Target, a DUF1413 domain-containing protein from a Hyphomicrobiales bacterium: MDQNETEKLRKAIAQRPEGQFHLSDLYGEEWDQICIGDKVKLGNAFQKAVASNEFENVEDTGEKHDGGRVYVKGGQD

Starting nanobody: QVQLVESGGGPVEAGGSLRLSCAASGRTSSIRRMAWFRQAPGKEREFLSVLYVDVNYISIADSVKGRFTMSRDPAKITVYLQMNGLKPEDTAVYYCAATSRRGGRIGYSDDPYTDWGQGTQVTVSS

Co-folded model of the target and the binder:
């Protein structure tokens, strides 16, 4: 994931309330324009970036439900 | 190596309340997640709640949401499970679990938890 995409996602995360989210939530309506193969690539890249601490106050739950991997944004932001 | 000790279980009448505690000792600074599970006789171990330490976030299983609440002591590595409106089907051994792992497939599955308490029995009579 390049730095421009990373900053876009950081801004989207900053605007979210505390709680659970899917990567698709960060893209909004744009998500529906992405083909399934690119969705898989974005999902894998985001998972790696979260594991590398590129996103403050975000944790990978390791769970899948509601159609995707579940992440959590912590409170106090 | 982390040692976990559950307490607060026991007999209780239906509709009653109990508060379970889990005290951690040993290498507690390495703990990244702490969770509550339970196992009723003849059933598989069931996830109840998890604390994600680094982001200070708690998740509760839908099956007990509204009746059970997890919390933590900010001064100690101690977590609590407040259980209200108890029913006979809540009868089980309740376990505290911890892991030092982050990310990956550490959801509400019990596989990634490496440290477990001995459990505390909760018995709800009708």
């Amino acid at each position: 994931m390049d730095q421009n995409e990373t900053e876009k996602l950081r801004k989207a995360i900053a605007q979210r309330p505390e709680g659970q989210f899917h990567l698709s939530d960060l893209y909004g309506e744009e998500w529906d324009q992405i083909c399934i193969g690119d969705k898989v690539k974005l999902g894998n890249a985001f998972q790696k970036a979260v594991a590398s601490n590129e996103f403050e106050n975000v944790e990978d739950t390791g769970e899948k439900h509601d159609g995707g991997r579940v992440y959590v944004k912590g409170g106090q932001d | 190596q982390v040692q976990l000790v559950e307490s607060g279980g026991g007999p209780v009448e239906a509709g009653g309340s109990l508060r379970l505690s889990c005290a951690a000792s040993g290498r507690t600074s390495s703990i990244r997640r702490m969770a509550w599970f339970r196992q009723a006789p003849g059933k598989e171990r069931e996830f109840l709640s998890v604390l994600y330490v680094d982001v200070n976030y708690i998740s509760i299983a839908d099956s007990v949401k509204g009746r059970f609440t997890m919390s933590r002591d900010p001064a100690k590595i101690t977590v609590y499970l407040q259980m209200n409106g108890l029913k006979p089907e809540d009868t089980a051994v309740y376990y505290c679990a911890a892991t030092s792992r982050r990310g990956g497939r550490i959801g509400y599955s019990d596989d990634p938890y490496t440290d477990w308490g001995q459990g505390t029995q909760v018995t709800v009579s009708s």

The target site comprises strand residues Val58 to Asp60, Val72 and Lys73, neighboring loops including Glu18 to Gln20 and Thr61 to Glu63, and helical Val50 and Ala51. All structures, and every gain, loss or tie reported here, are computed rather than measured. Mutations are in the nanobody, numbered sequentially rather than by an antibody scheme.

## Step 1

The starting nanobody has no reliable pose, so its contacts are unknown. Aspartate 54 to methionine (CDR2) is paired with glycine 107 to arginine (CDR3). The variant ranks about level and is not kept. Its placement remains uncertain.

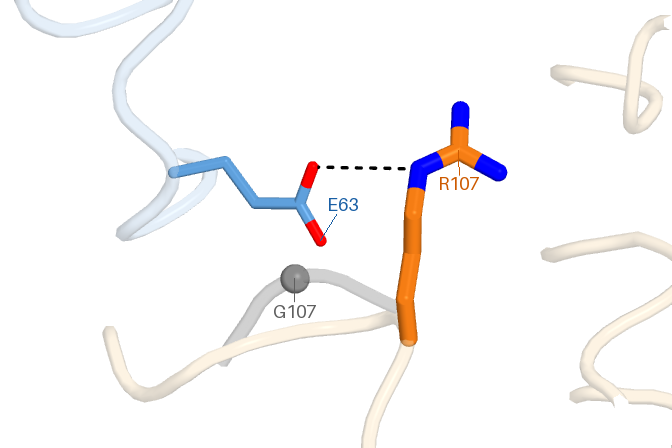
Glycine 107 to arginine near target Glu63, with the old side chain gray, the new one orange and target residues blue. Each close-up shows one of several predicted models, with close polar atoms joined by dashes; only those that persist from model to model count as bonds in the text.

## Step 2

Tyrosine 57 to tryptophan (CDR2) accompanies glycine 103 to histidine and glycine 107 to alanine (CDR3). The calculation disfavors the combination. Neither design docks convincingly, so contacts offer no explanation.

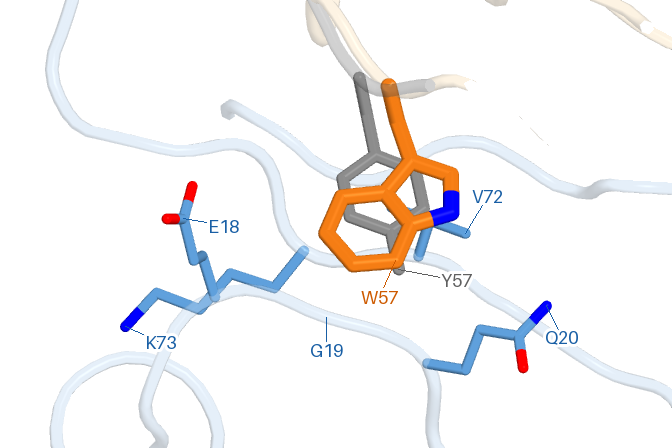
Tyrosine 57 to tryptophan, with target Glu18, Gln20 and Val72.

## Step 3

Again from the start, the mutations are tyrosine 52 to glutamate (CDR2), glycine 103 to alanine and isoleucine 106 to valine (CDR3). This variant ranks lower, still without a dependable pose to interpret.

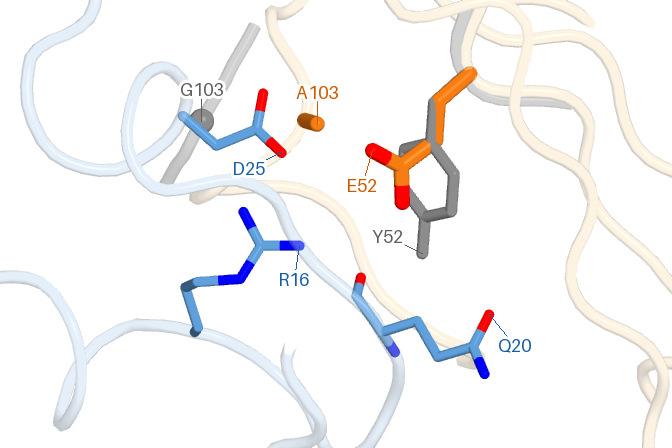
Tyrosine 52 to glutamate and glycine 103 to alanine, with target Arg16, Gln20 and Asp25.

## Step 4

Three CDR3 mutations come together: arginine 102 to serine, glycine 104 to aspartate and isoleucine 106 to serine. The variant outperforms the start in silico and becomes the working design.

A defined pose emerges. Ser106 hydrogen-bonds to target Glu63, Ser102 grazes Glu59, and Asp104 lightly touches Gln47, Asp60, Gly62 and Arg69. Small polar side chains may help the loop settle here, although no mutation can be credited individually.

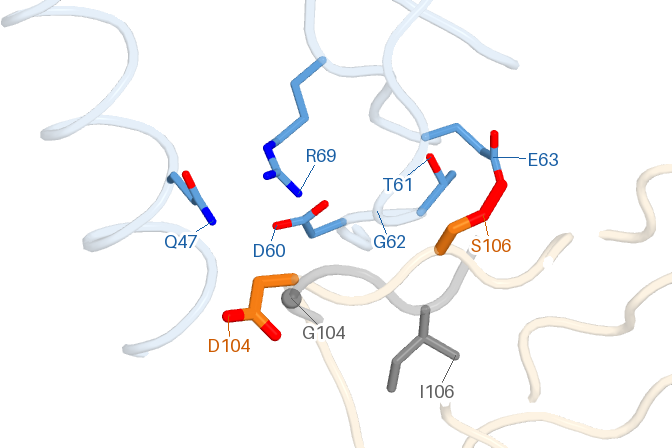
Glycine 104 to aspartate and isoleucine 106 to serine, with target Asp60, Glu63 and Arg69.

## Step 5

Aspartate 104 to glycine and serine 106 to isoleucine restore two starting residues whose replacements touch the target. They join glycine 107 to serine, where the backbone bonds to that of target Thr61. The set is predicted to weaken binding. The pose dissolves, suggesting that Ser102 cannot hold it alone.

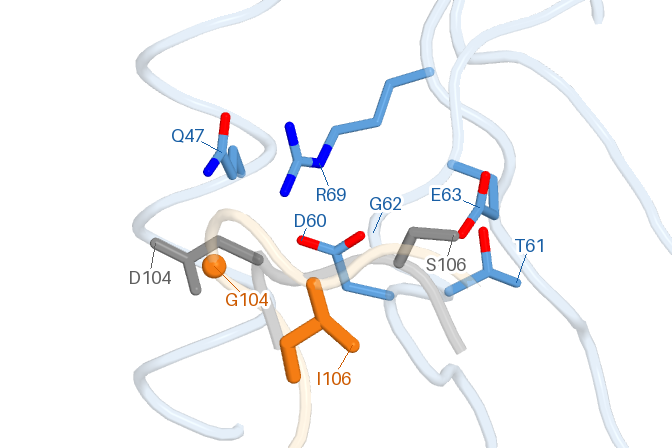
Aspartate 104 to glycine and serine 106 to isoleucine, with target Asp60, Glu63 and Arg69.

## Step 6

Tyrosine 52 to proline alters a residue lying against target Glu59 and Thr61, while aspartate 104 to glutamate lengthens a peripheral one. The pair ranks far lower, with no credible pose. Proline removes the aromatic surface and may distort CDR2, but the glutamate could also contribute.

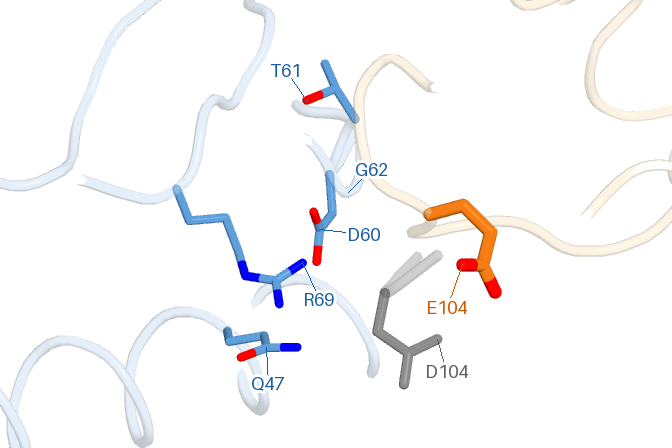
Aspartate 104 to glutamate, with target Gln47, Asp60 and Arg69.

## Step 7

Valine 55 to tryptophan (CDR2) is combined with tyrosine 108 to phenylalanine (CDR3). The valine rests on target Asn57, Val58 and Glu59, and the tyrosine hydrogen-bonds to Gln20 and contacts Glu63. By the model, the variant is much less likely to bind, and it no longer docks reliably. Crowding at 55, the missing hydroxyl at 108, or both may be responsible.

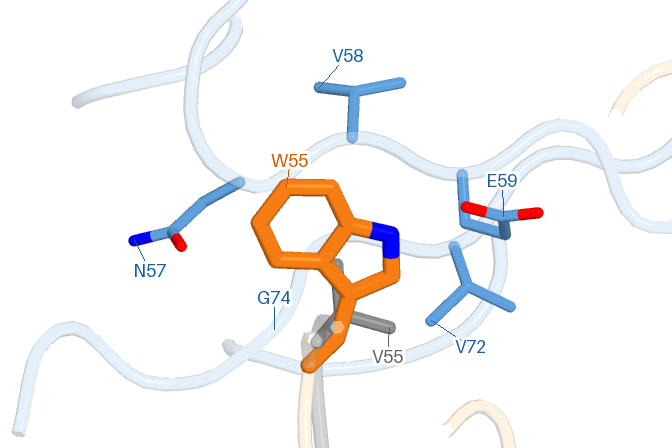
Valine 55 to tryptophan, with target Asn57, Val58 and Glu59.

## Step 8

Arginine 33 to lysine changes a CDR1 residue that hydrogen-bonds to the backbone of target Asp60. The mutant underperforms in silico and loses its defined placement. Charge is preserved, so this particular pose may depend on arginine's reach or bonding geometry.

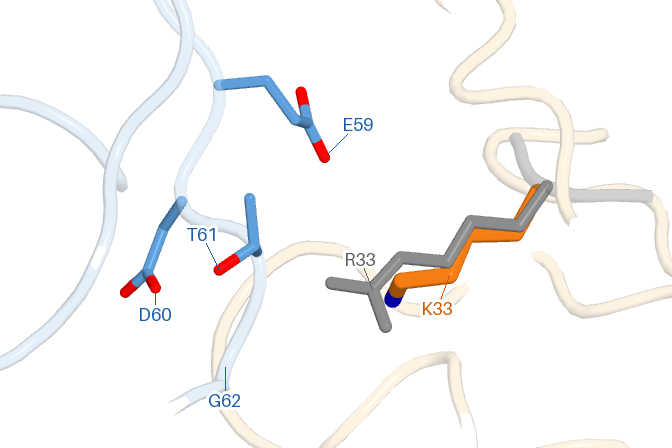
Arginine 33 to lysine, with target Glu59 to Gly62.

## Step 9

Serine 106 to methionine and glycine 107 to arginine affect residues bonded to target Glu63 and the Thr61 backbone, respectively. The calculation favors the pair, which is carried forward.

In a shifted pose, Met106 lies on target Gly62 and Arg107 has no stable partner. Nanobody Arg33 trades its Asp60 bond for Thr61 contact and a salt bridge to Glu63, while Tyr52 moves from Glu59 to Val72. The gain may come from this rearrangement.

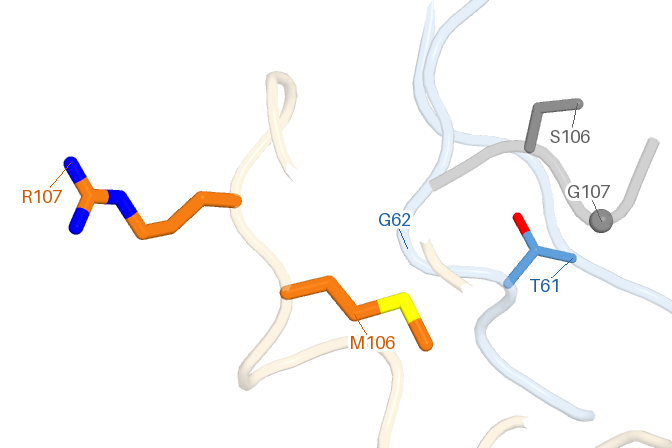
Serine 106 to methionine and glycine 107 to arginine, with target Thr61 and Gly62.

## Step 10

Aspartate 54 to methionine is tried alone, with the aspartate now close to target Glu59. It is predicted to strengthen binding and enters the working design.

Methionine only brushes Glu59, so relief of charge repulsion is the likely benefit. In step 1, the same mutation may have lacked a settled interface on which to act.

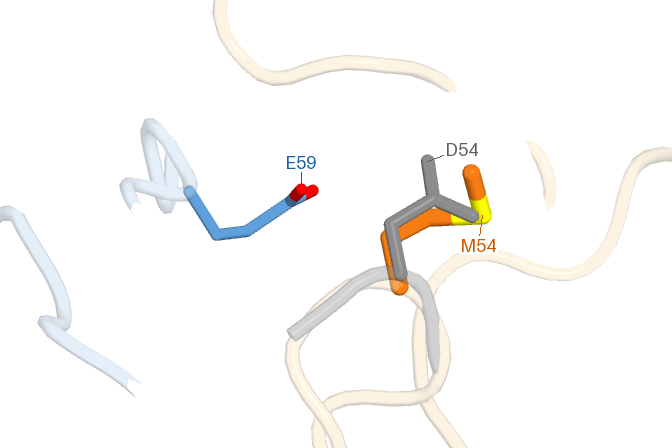
Aspartate 54 to methionine beside target Glu59.

## Step 11

Glycine 103 to serine adds a side chain where the CDR3 backbone hydrogen-bonds to target Arg69 and the Asp60 backbone. The mutant ranks far lower and cannot be placed with confidence. Glycine's size or flexibility probably permits this close approach, consistent with the losing combinations containing histidine or alanine here.

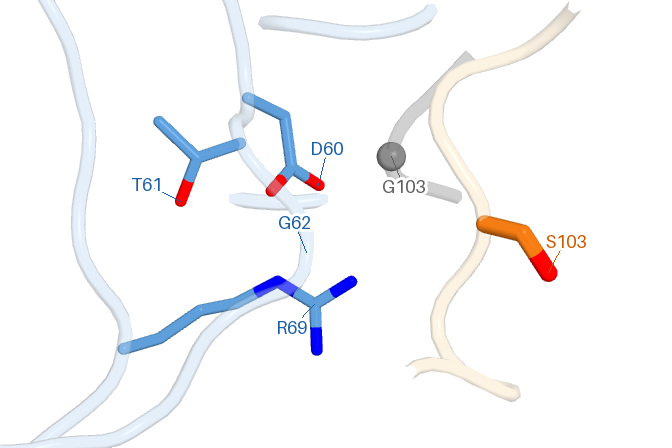
Glycine 103 to serine, with target Asp60 and Arg69.

## Step 12

Arginine 32 to asparagine replaces a CDR1 residue salt-bridged to target Glu59. Binding is less likely, by the model. Asn32 scarcely reaches Glu59, and nanobody Gly103 loses its Asp60 bond. New contacts from nanobody Tyr52 to Gln20 and Glu59 apparently do not compensate for the lost charge pair.

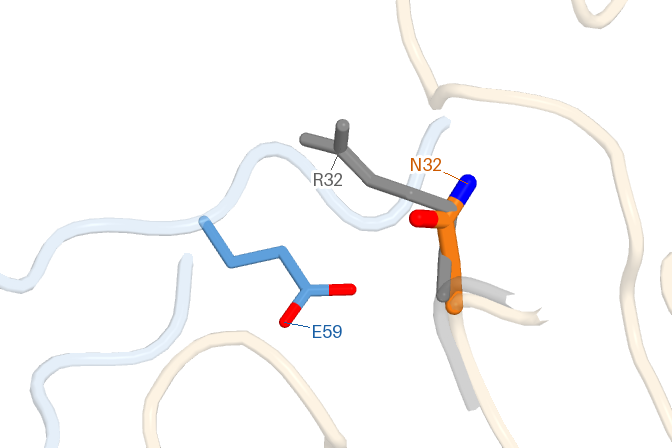
Arginine 32 to asparagine beside target Glu59.

## Step 13

Arginine 33 to lysine returns with isoleucine 58 to alanine (CDR2) and serine 109 to glycine (CDR3). Of the old residues, only Arg33 steadily engages the target, at the Thr61 backbone and Glu63. The calculation strongly disfavors the set.

Lys33 keeps both interactions, but the pose shifts and nanobody Gly103 loses its bonds, despite new CDR3 contacts at Gly62 and Glu63. Ile58 may support CDR2 internally, though its role is not isolated.

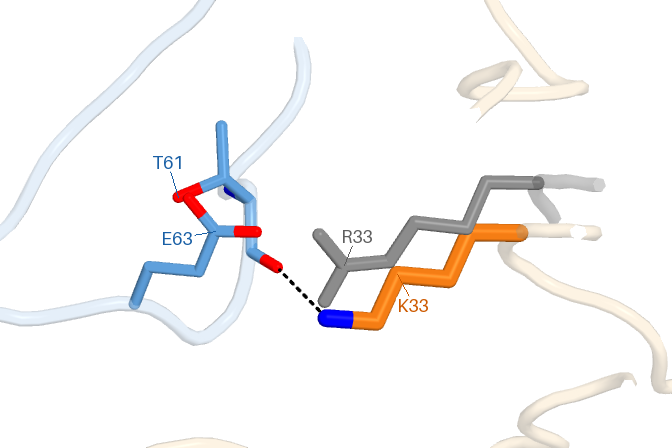
Arginine 33 to lysine, with target Thr61 and Glu63.

## Step 14

Arginine 33 to lysine now accompanies valine 53 to isoleucine (CDR2) and tyrosine 108 to leucine. Val53 has no lasting target contact, whereas Tyr108 covers target Gly62 to Lys64 and hydrogen-bonds to Arg69. The variant underperforms by a wide margin in silico, leaving no reliable pose. Like phenylalanine, leucine lacks tyrosine's hydroxyl, one possible cause among several.

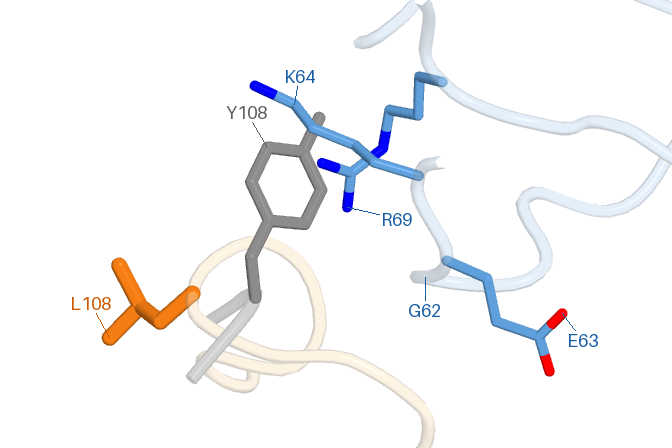
Tyrosine 108 to leucine, with target Gly62 to Lys64 and Arg69.

## Step 15

Tyrosine 57 to lysine changes a ring resting on target Glu18, Gly19 and Val72. It is predicted to weaken binding greatly, and docking becomes uncertain. A flexible positive side chain seems a poor substitute for the flat ring, even beside a glutamate.

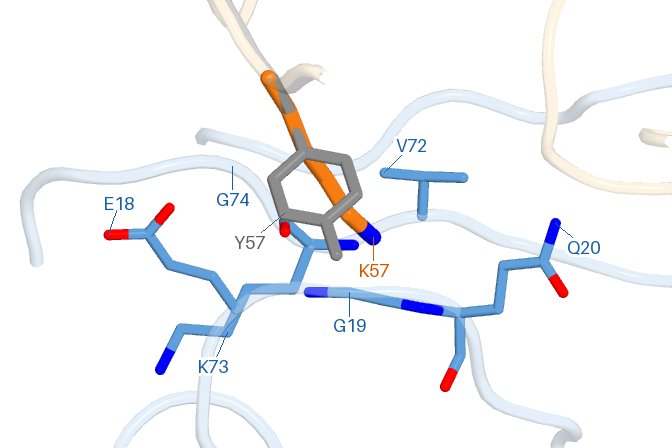
Tyrosine 57 to lysine, with target Glu18, Gly19 and Val72.

## Step 16

Proline 112 to leucine alters a CDR3 residue packed against target Glu63. The mutant ranks much lower. Leu112 makes no steady contact, and as the pose moves, the Glu63 salt bridge passes from nanobody Arg33 to Arg107 and Tyr52 leaves Val72. Proline's rigidity may help shape the loop.

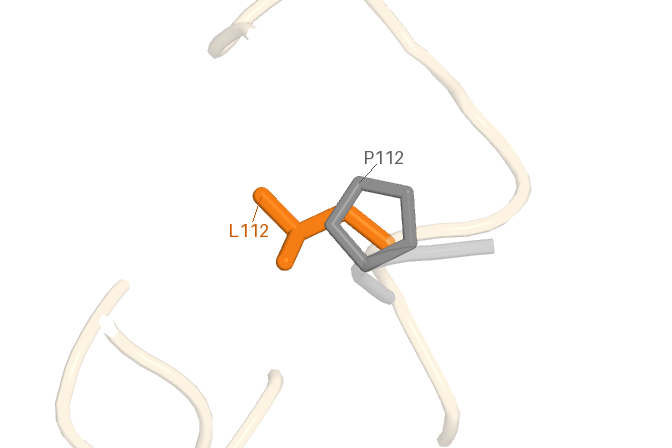
Proline 112 to leucine, with no target residue close enough to draw.

## Step 17

Arginine 33 to lysine and serine 109 to glycine are joined by tyrosine 113 to aspartate (CDR3). Only Arg33 has steady target partners, Thr61 and Glu63. The trio ranks higher and becomes the working design.

The pose shifts, and Lys33 bonds to the backbones of target Asp60 and Thr61. Nanobody Arg32 gains hydrogen bonds to Asn53 and the Val50 backbone, and Tyr52 regains Glu59, while Gly103 loses its bonds. Neither Gly109 nor Asp113 contacts the target steadily. The contrast with step 13 points to Asp113, the retained Ile58, or both, presumably acting indirectly.

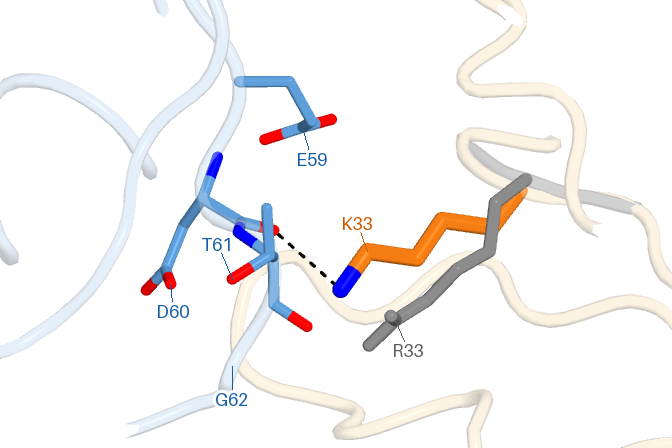
Arginine 33 to lysine, with target Glu59 to Gly62.

## Step 18

Lysine 33 to tyrosine and valine 55 to tyrosine replace the backbone-bonding lysine and a valine nestled against target Asn57 to Glu59 and Gly74. The pair is heavily disfavored by the calculation and yields no trustworthy pose. Together with step 7, this suggests little room at 55, although the loss of Lys33 could also explain it.

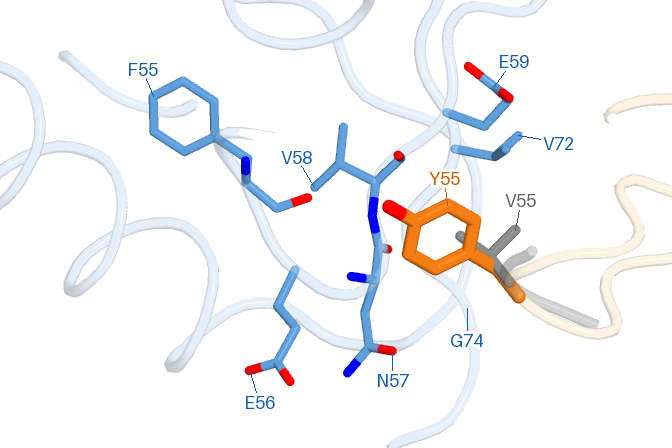
Valine 55 to tyrosine, with target Asn57 to Glu59 and Gly74.

## The final design

The best design is that of step 17, which ranks far above the start and has a confidently predicted interface: QVQLVESGGGPVEAGGSLRLSCAASGRTSSIRKMAWFRQAPGKEREFLSVLYVMVNYISIADSVKGRFTMSRDPAKITVYLQMNGLKPEDTAVYYCAATSRSGDRMRYGDDPDTDWGQGTQVTVSS

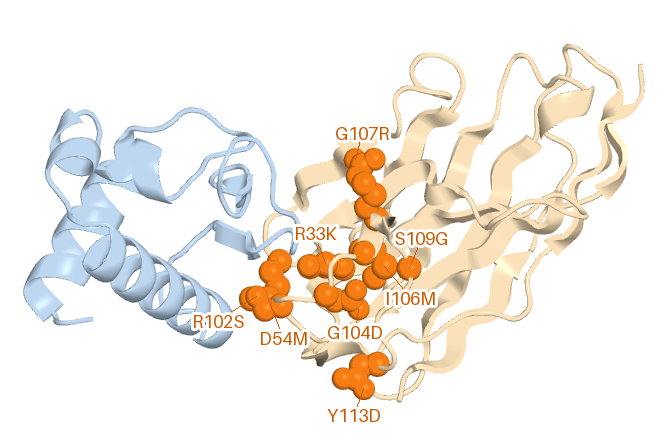
The final complex, with the target pale blue, the nanobody pale orange and side chains differing from the start as orange spheres.

The predictions favor positive and hydrogen-bonding side chains along the target's acidic stretch from Glu59 to Glu63. Nanobody Arg32 and Arg107 form salt bridges to Glu59 and Glu63, respectively. Lys33 bonds to the backbone between them, though lysine is favored here in only one combination. The small, polar Ser102 bonds to Glu59 and rests on Ala51, while Arg105 covers Gly62.

CDR2 supplies the main packing surface, with aromatic Tyr52 and Tyr57 around target Val72 and compact Val55 against Asn57 to Glu59. Position 54 fares better uncharged than acidic.

The predictions argue against losing the charge at 32, the ring at 57, Gly103 or Pro112. Bulky aromatics at 55 and replacements of Tyr52 or Tyr108 also appear unfavorable, though they were tested only alongside other mutations.